The target is an HTH hxlR-type domain-containing protein from the Terrabacteria group.

Target sequence: MRRERERVDEMAAWCDTEVVLSVVGGKWKLLILRYLLLGTHRFGELKQALSTVTQRMLTRQLRELEEDGLVSRTVYAEVPPKVEYSLTEVGESLRGIIDQLETWGSWYREQLKNQAGDSQAHEHQADENQTARDGCVSVSAPVIDTPRPND

Starting minibinder sequence: QYHFDPEEMLTDDSIQDWYDDQEYIFEEILDDADDADAADARGLYQRFKRIFSRARKNGNHFSPDDKREMAEILIALYLIVKRRQQ

This is the structural model for those sequences.
Amino acid sequence: MRRERERVDEMAAWCDTEVVLSVVGGKWKLLILRYLLLGTHRFGELKQALSTVTQRMLTRQLRELEEDGLVSRTVYAEVPPKVEYSLTEVGESLRGIIDQLETWGSWYREQLKNQAGDSQAHEHQADENQTARDGCVSVSAPVIDTPRPND
Amino acid sequence: QYHFDPEEMLTDDSIQDWYDDQEYIFEEILDDADDADAADARGLYQRFKRIFSRARKNGNHFSPDDKREMAEILIALYLIVKRRQQ
Repeated sequence: MRRERERVDEMAAWCDTEVVLSVVGGKWKLLILRYLLLGTHRFGELKQALSTVTQRMLTRQLRELEEDGLVSRTVYAEVPPKVEYSLTEVGESLRGIIDQLETWGSWYREQLKNQAGDSQAHEHQADENQTARDGCVSVSAPVIDTPRPND
Repeated sequence: QYHFDPEEMLTDDSIQDWYDDQEYIFEEILDDADDADAADARGLYQRFKRIFSRARKNGNHFSPDDKREMAEILIALYLIVKRRQQ
């Protein structure tokens, strides 16, 4: 099939970071995997956990994770029927990476809070005590290069 | 047949979870099934939505007629799911 040859050709040209992005990139996939590290979830449980995701988006993300071998989908013929998702061995292998991403995210959030608090403190002090000196502590300089719109 | 009470299957805190589960299953069948299963699922899905809408407007309670109809719908959906697994 043309799609299978295209994917093989694409991966042959990719660096390892591109492979990672193709498998777990985007907003939702790492979040889904994080919840599934806690255990098996029904579709509805994932949708509620990811509060702003639409059903269509969640369905697509789960399908892609299943196709890439990270997630296992089980349909239970019972009343009412249910579909459960869990991690495969490949998906489980991301546990350490996801734990480190969570640790880094927590650290980064604290860095931003500390920088915002420091800037406010310096700005208030400068306004009250150093109006004549103009020794303002600048917030981080604006980015001189404006990012291009995403297209 | 007789022990099928949708309110016993749906808890107060998880009624939306179960609605989302069934909506997902209905929509997957509609995307993926042949003409016969899709036609069956479409009719069941429309009835499912109407019953759930009435229950939500009535404090998440089903009327006796709606309880019986929901049980029939869920059993019919189960049979479609079972067929699709083989």

The structures and binding effects described here are all computed predictions, not measurements.

What happens when the binder receives Glu28Tyr and Tyr78Phe? The mutant ranks about level with the starting design, which remains the parent sequence. In the binder's first helix, Tyr28 trades a salt bridge with target Arg73 for a hydrogen bond and packing against it. In the third helix, Phe78 still covers target Ala77, Glu78 and Val79 and also reaches Pro81, suggesting that the tyrosine hydroxyl is dispensable.

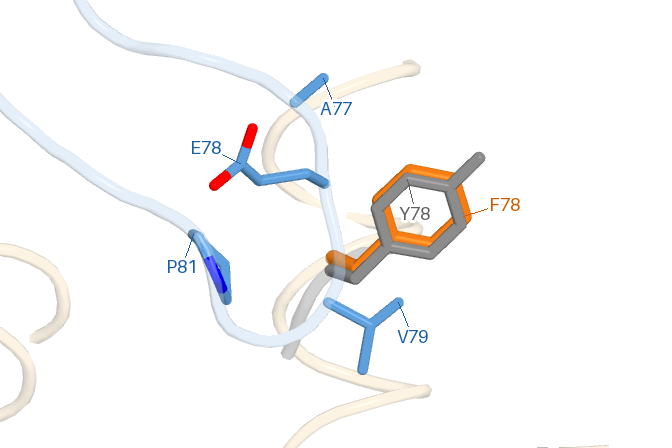
Tyr78Phe beside target Ala77, Glu78, Val79 and Pro81, with the old side chain gray, the new one orange and target residues blue. Here and below, any dashes link polar atoms that lie close in one sampled model; only those that persist from model to model count as bonds in the text.

How does the binder fare with Asp17Ser and Asp21Trp? The predicted effect is strongly negative, and the complex cannot be modelled reliably. Both first-helix aspartates formed salt bridges with target Arg42, and Asp21 also hydrogen-bonded to the backbone of target Gly44. Losing these charges while forcing in a bulky tryptophan probably disrupts this polar patch.

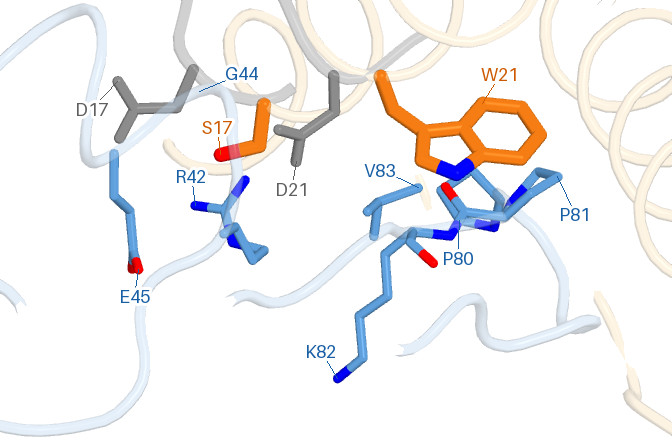
Asp17Ser and Asp21Trp, laid onto the parent's pose, near target Arg42, Gly44 and Val83.

What do Asp21Glu, Gln22Met and Tyr24Lys do together? This mutant is a far poorer predicted binder, with no dependable placement on the target. Glu21 keeps its charge but is longer, and methionine cannot replace Gln22's hydrogen bond to the backbone of target Pro81. Tyr24 lay against target Phe43, Thr59 and Val83 and hydrogen-bonded to Arg73 and Tyr85. Lysine there may be repelled by that arginine.

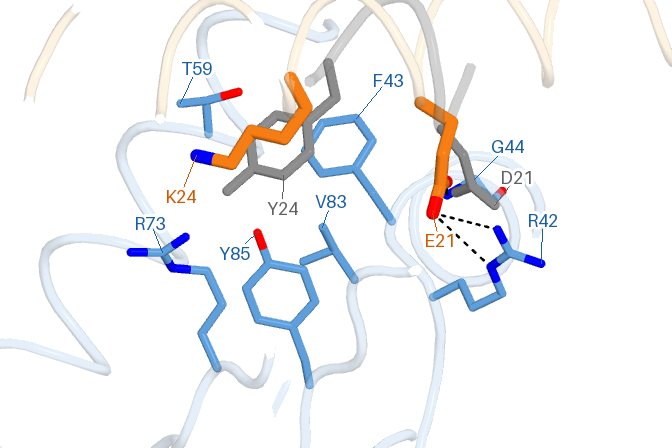
Tyr24Lys and Asp21Glu near target Arg42, Phe43, Arg73 and Tyr85.

How do Glu23His and Tyr78His affect the design? They are predicted to impair binding severely, leaving its position uncertain. Binder Glu23 rested against target Gln55, and Tyr78 against the target loop from Ala77 to Val79. Histidine may fit either site poorly, but these contacts do not explain so large a loss.

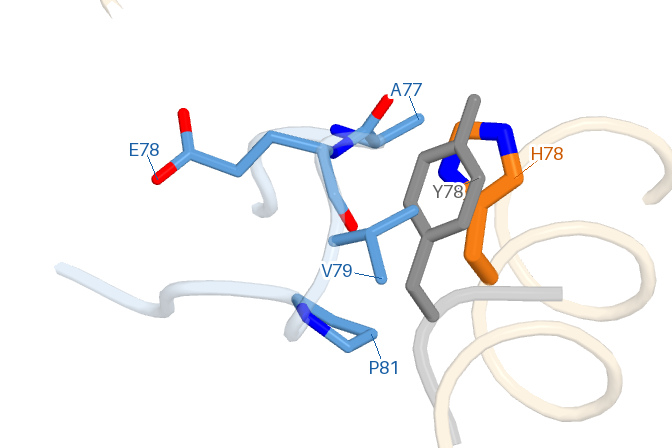
Tyr78His beside target Ala77, Glu78, Val79 and Pro81.

What follows from Tyr24Leu with Ile75Val? The mutant ranks much lower and has no trustworthy bound arrangement. Binder Ile75, in the third helix, only grazed target Val79, so position 24 is the likelier cause. Leucine offers a nonpolar surface but cannot hydrogen-bond to target Arg73 or Tyr85.

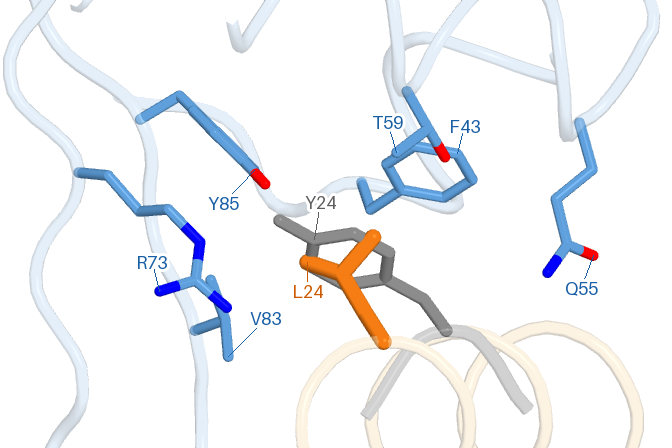
Tyr24Leu among target Phe43, Thr59, Arg73, Val83 and Tyr85.

What is the effect of Tyr24Glu, Asp32Arg and Tyr78Gln? The mutant is predicted to bind more tightly and becomes the parent sequence. Glu24 retains contact with target Phe43 and Val83 and the hydrogen bond to Tyr85, while forming a salt bridge with Arg73. Gln78 keeps the old loop contacts and adds a hydrogen bond to the backbone of target Ala77. These gains plausibly outweigh Arg32's closeness to the like-charged target Arg63 and the loss of binder Asp17's salt bridge, though no single mutation can be credited.

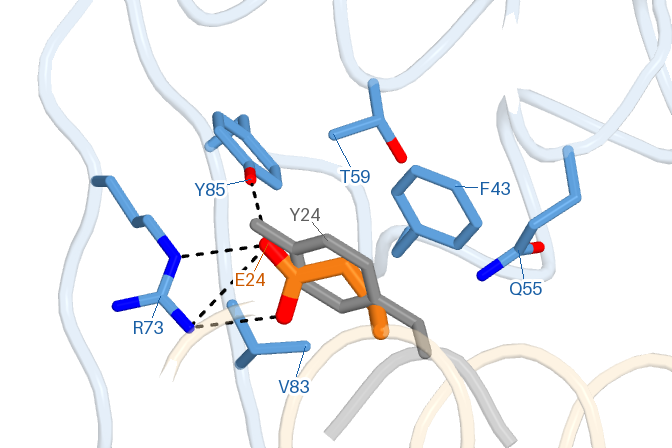
Tyr24Glu among target Phe43, Arg73, Val83 and Tyr85.

How does this parent respond to Glu24Val, Glu28Asp and Leu74Arg? Predicted binding is far weaker, and no convincing complex emerges. Valine cannot make Glu24's polar bonds to target Arg73 and Tyr85. Asp28 shortens a side chain that paired with target Arg63, and Arg74 puts a charge where the third-helix leucine met target Pro80. Any of these could contribute.

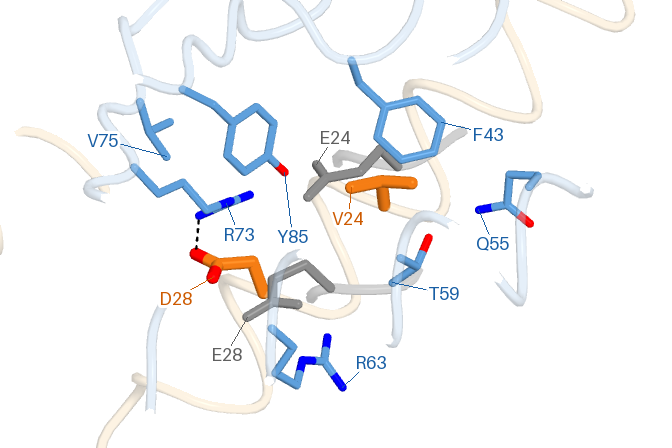
Glu24Val and Glu28Asp near target Phe43, Arg63, Arg73 and Tyr85.

Where do Asp20Tyr and Glu27Ala leave the design? The predicted effect is neutral, and the parent sequence is kept. Tyr20 gives up the salt bridge with target Lys47 but still lies against that lysine and Phe43, and now reaches Gln55. The added packing may offset the lost charge pair. Binder position 27 has only a glancing contact before and after.

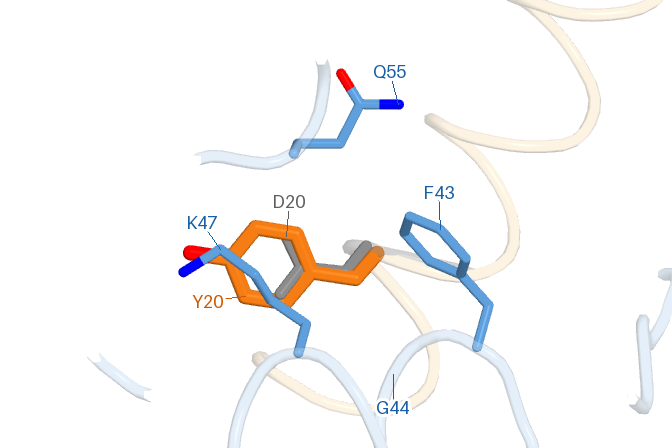
Asp20Tyr beside target Phe43, Gly44, Lys47 and Gln55.

What comes of Asp20Arg, Asp21Asn and Ile25Asp? The mutant is predicted to bind much more weakly, and its placement is unresolved. Arg20 would bring positive charge toward target Lys47, while neutral Asn21 cannot form a salt bridge with target Arg42. Asp25 puts a charge where isoleucine nestled against target Pro81 and Val83. All three look chemically unfavorable, but their effects cannot be separated.

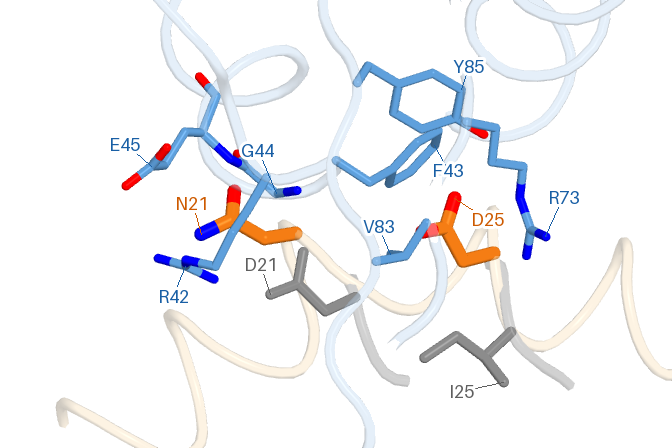
Ile25Asp and Asp21Asn, laid onto the parent's pose, near target Arg42, Phe43, Gly44 and Val83.

What happens with Asp31Glu and Lys82Arg? The mutant is a better predicted binder, and both mutations are carried forward. Glu31, in the first helix, preserves the salt bridge with target Arg63, and Arg82, in the third, still touches target Ala77. Longer side chains might reach these partners more comfortably, but the contacts do not account for the gain.

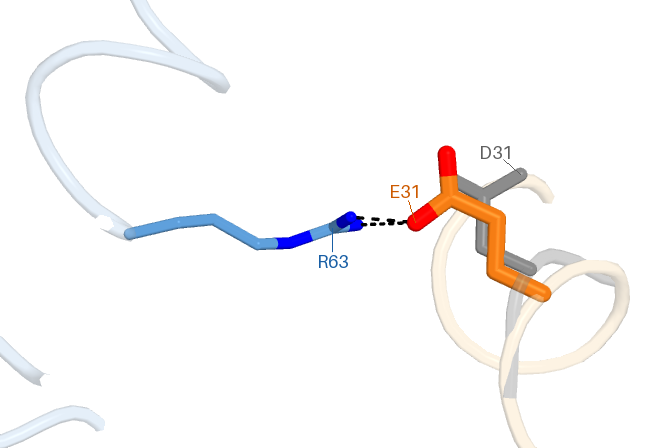
Asp31Glu beside target Arg63.

How do Glu28Asp and Ala33Gly compare with this parent? The mutant ranks higher and takes over as the parent sequence. Asp28 packs and forms a salt bridge with target Arg73, just as Glu28 did, while binder loop position 33 makes no lasting contact either way. Binder Glu24 regains a contact with target Val83 that had lapsed in the parent, perhaps reflecting a subtle adjustment of the helix. The result also suggests that Glu28Asp was not the main problem when combined with Glu24Val and Leu74Arg.

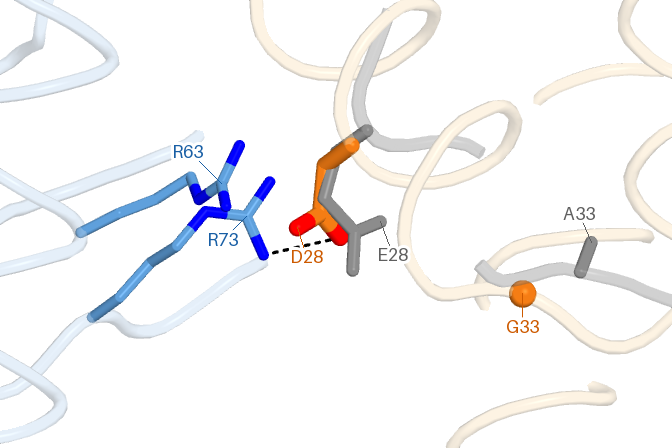
Glu28Asp and Ala33Gly, shown with target Arg63 and Arg73.

What do Ser14Leu, Gln22Asn and Pro64Ser bring? Their predicted effect is large and negative. Binder positions 14 and 64 have no steady hold on the target before or after. Asn22 loses glutamine's hydrogen bond to the backbone of target Pro81 and only brushes Pro80 and Pro81, probably because it is too short. Binder Tyr2 also leaves target Val79 and Pro80, and binder Arg32 loses a salt bridge with target Glu66.

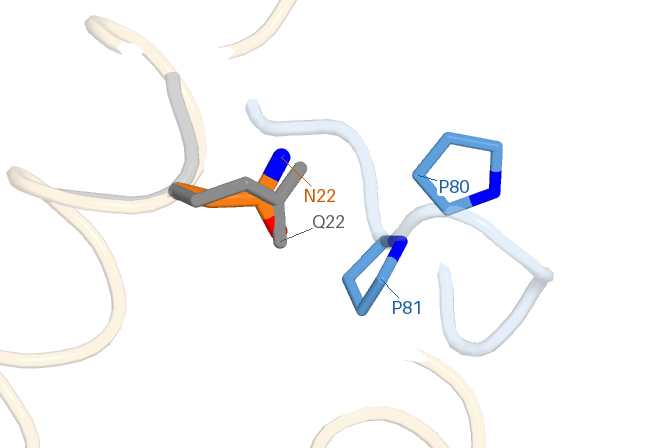
Gln22Asn beside target Pro80 and Pro81.

What results from Asp21Leu with Glu24Gln? The mutant ranks far lower, with no reliable binding geometry. Leucine can neither pair with target Arg42 nor accept hydrogen bonds from the backbone of Phe43 and Gly44, as Asp21 did. Gln24 keeps glutamate's shape but lacks the charge for target Arg73. The first helix thus seems to lose its main acidic anchors.

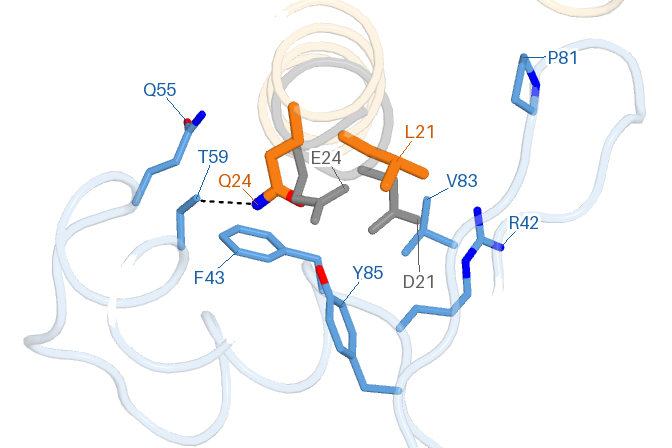
Glu24Gln and Asp21Leu near target Arg42, Phe43, Val83 and Tyr85.

How does Met9Gln with Gln22Asn turn out? This pair is predicted to impair binding greatly. In the binder's opening loop, Met9 had no steady target contact, and Gln9 merely skims target Val79 and Pro80. Asn22 again misses the backbone of target Pro81, and binder Asp17 and Asp20 lose their packing against target Gly44 and Lys47. The recurrence points toward position 22.

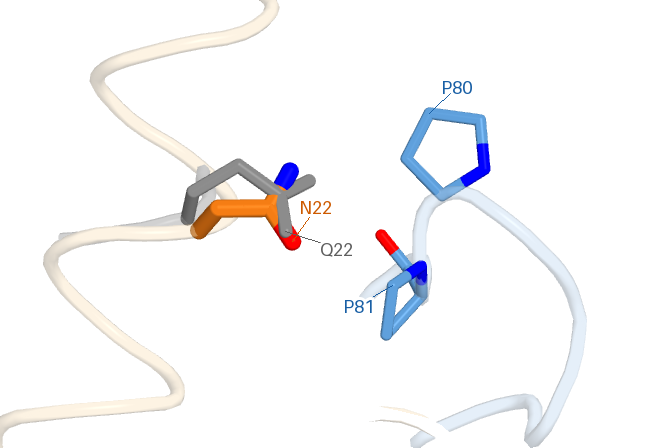
Gln22Asn next to target Pro80 and Pro81.

What about Met9Gln, Tyr19Glu and Gln22Asn together? The mutant is a poorer predicted binder than the parent sequence. Asn22 still lacks the hydrogen bond to target Pro81, and neither Gln9 nor Glu19 engages the target steadily. The drop is smaller than with Met9Gln and Gln22Asn alone, so Tyr19Glu may soften it, although no contact of its own shows how.

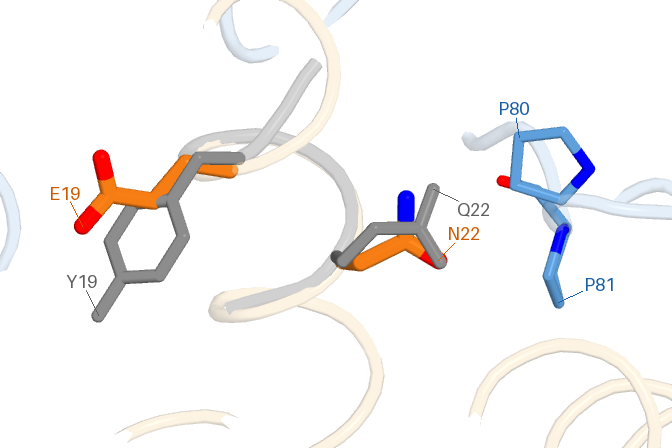
Gln22Asn and Tyr19Glu, shown with target Pro80 and Pro81.

What do Glu24Gln and Leu77Ile do? The mutant is predicted to bind far more weakly. Ile77, in the third helix, touches target Pro81 as leucine did. Gln24 stays against target Phe43 and hydrogen-bonds to Thr59, with a backbone hydrogen bond involving Arg73. However, it loses the Arg73 salt bridge, the Tyr85 hydrogen bond and the Val83 contact. The new bonds appear to be poor substitutes, though isoleucine's branched shape may also matter.

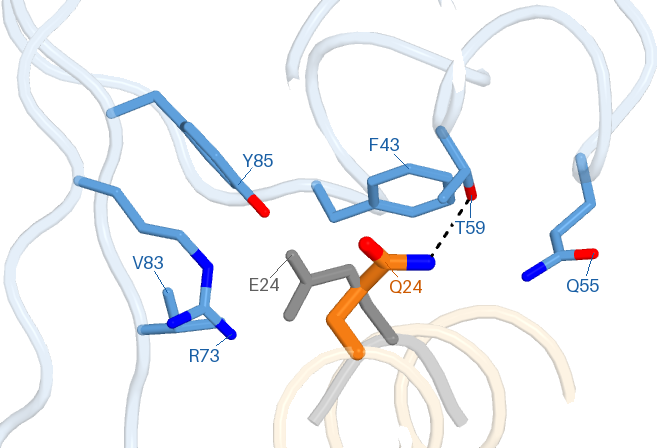
Glu24Gln among target Phe43, Thr59, Arg73, Val83 and Tyr85.

How does the binder do with Tyr2Leu and Leu77Phe? It ranks lower than the parent sequence. Near the binder's N-terminus, Tyr2 covered target Val79 and Pro80, whereas Leu2 reaches only Val79. Phe77 keeps the contact with target Pro81 but adds bulk. Losing a ring against proline, crowding at position 77, or both could explain the decline.

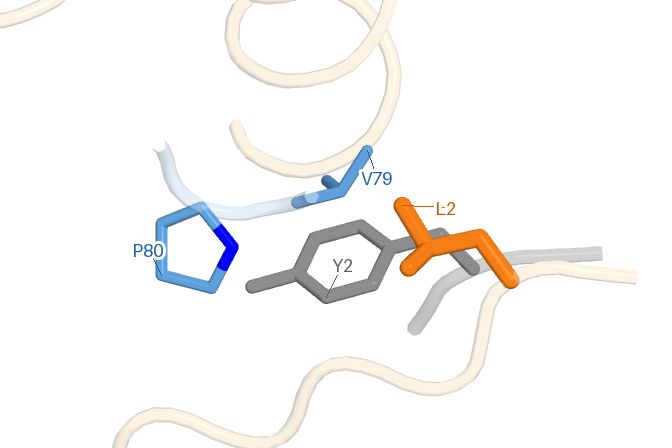
Tyr2Leu beside target Val79 and Pro80.

What is the outcome of Glu24Phe with Leu74Asp? The predicted effect is sharply negative, and the binder cannot be placed with confidence. Phenylalanine resembles the original Tyr24 but lacks the hydroxyl, so it offers no polar group to target Arg73 or Tyr85. Asp74 also replaces a nonpolar contact against target Pro80 with a charge, which is probably costly.

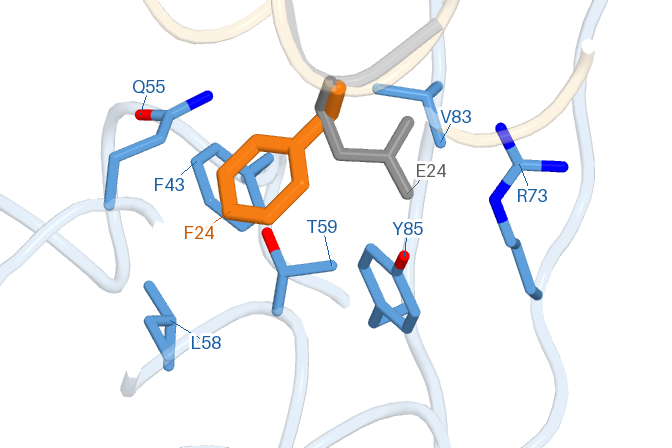
Glu24Phe, laid onto the parent's pose, among target Phe43, Arg73, Val83 and Tyr85.

What happens when Leu77Glu accompanies Val81Phe? The mutant is a much poorer predicted binder. Glu77 makes only faint contact with target Pro81, whose nonpolar ring likely suits leucine better. Binder Phe81 meets the same target residues as valine did, Val75, Ala77 and Pro81, but its bulk may shift the binder. Consistent with a shift, binder Asp21 loses its hydrogen bond to the backbone of target Phe43.

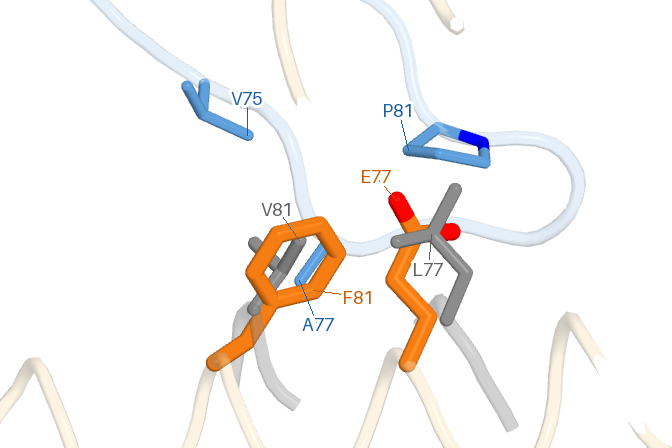
Val81Phe and Leu77Glu beside target Val75, Ala77 and Pro81.

The best design overall carries Tyr24Glu, Glu28Asp, Asp31Glu, Asp32Arg, Ala33Gly, Tyr78Gln and Lys82Arg. It ranks far higher than the starting design, and its interface is predicted with confidence.

Final minibinder sequence: QYHFDPEEMLTDDSIQDWYDDQEEIFEDILERGDDADAADARGLYQRFKRIFSRARKNGNHFSPDDKREMAEILIALQLIVRRRQQ

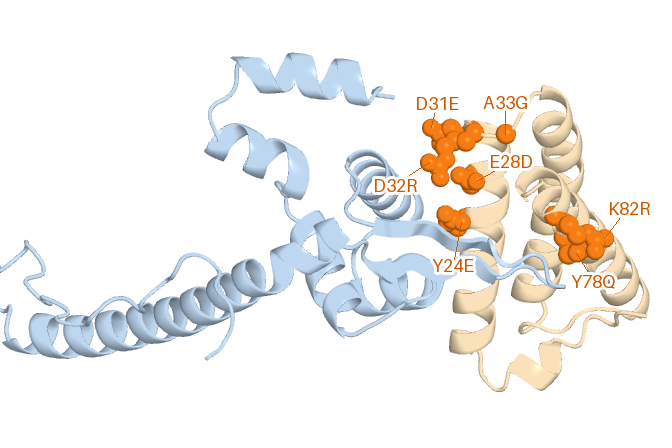
The whole final complex, with the target pale blue, the binder pale orange and the side chains that differ from the start as orange spheres.

For this target, the predictions favor an acidic face on the binder's first helix. Asp21 pairs with target Arg42 and the neighboring backbone, Glu24 and Asp28 with target Arg73, and Glu31 with target Arg63. Position 24 appears to need a side chain that bonds to both Arg73 and Tyr85 of the target, as glutamate and tyrosine do. Binder Gln22 seems to need its full length to reach the backbone of target Pro81. Positions 20 and 28 are more forgiving, each accepting tyrosine in a mutant that ranked level with its parent.

Around the target stretch from Val75 to Val83, the predictions favor close, largely nonpolar packing from binder Tyr2, Trp18, Ile25, Leu74, Leu77 and Val81, with Gln78 adding a backbone hydrogen bond. They argue against replacing Asp21, shortening Gln22, putting a nonpolar, basic or amide side chain at position 24, or introducing charge at positions 25, 74 and 77. Because every mutant changed more than one residue, these preferences are inferences from combinations.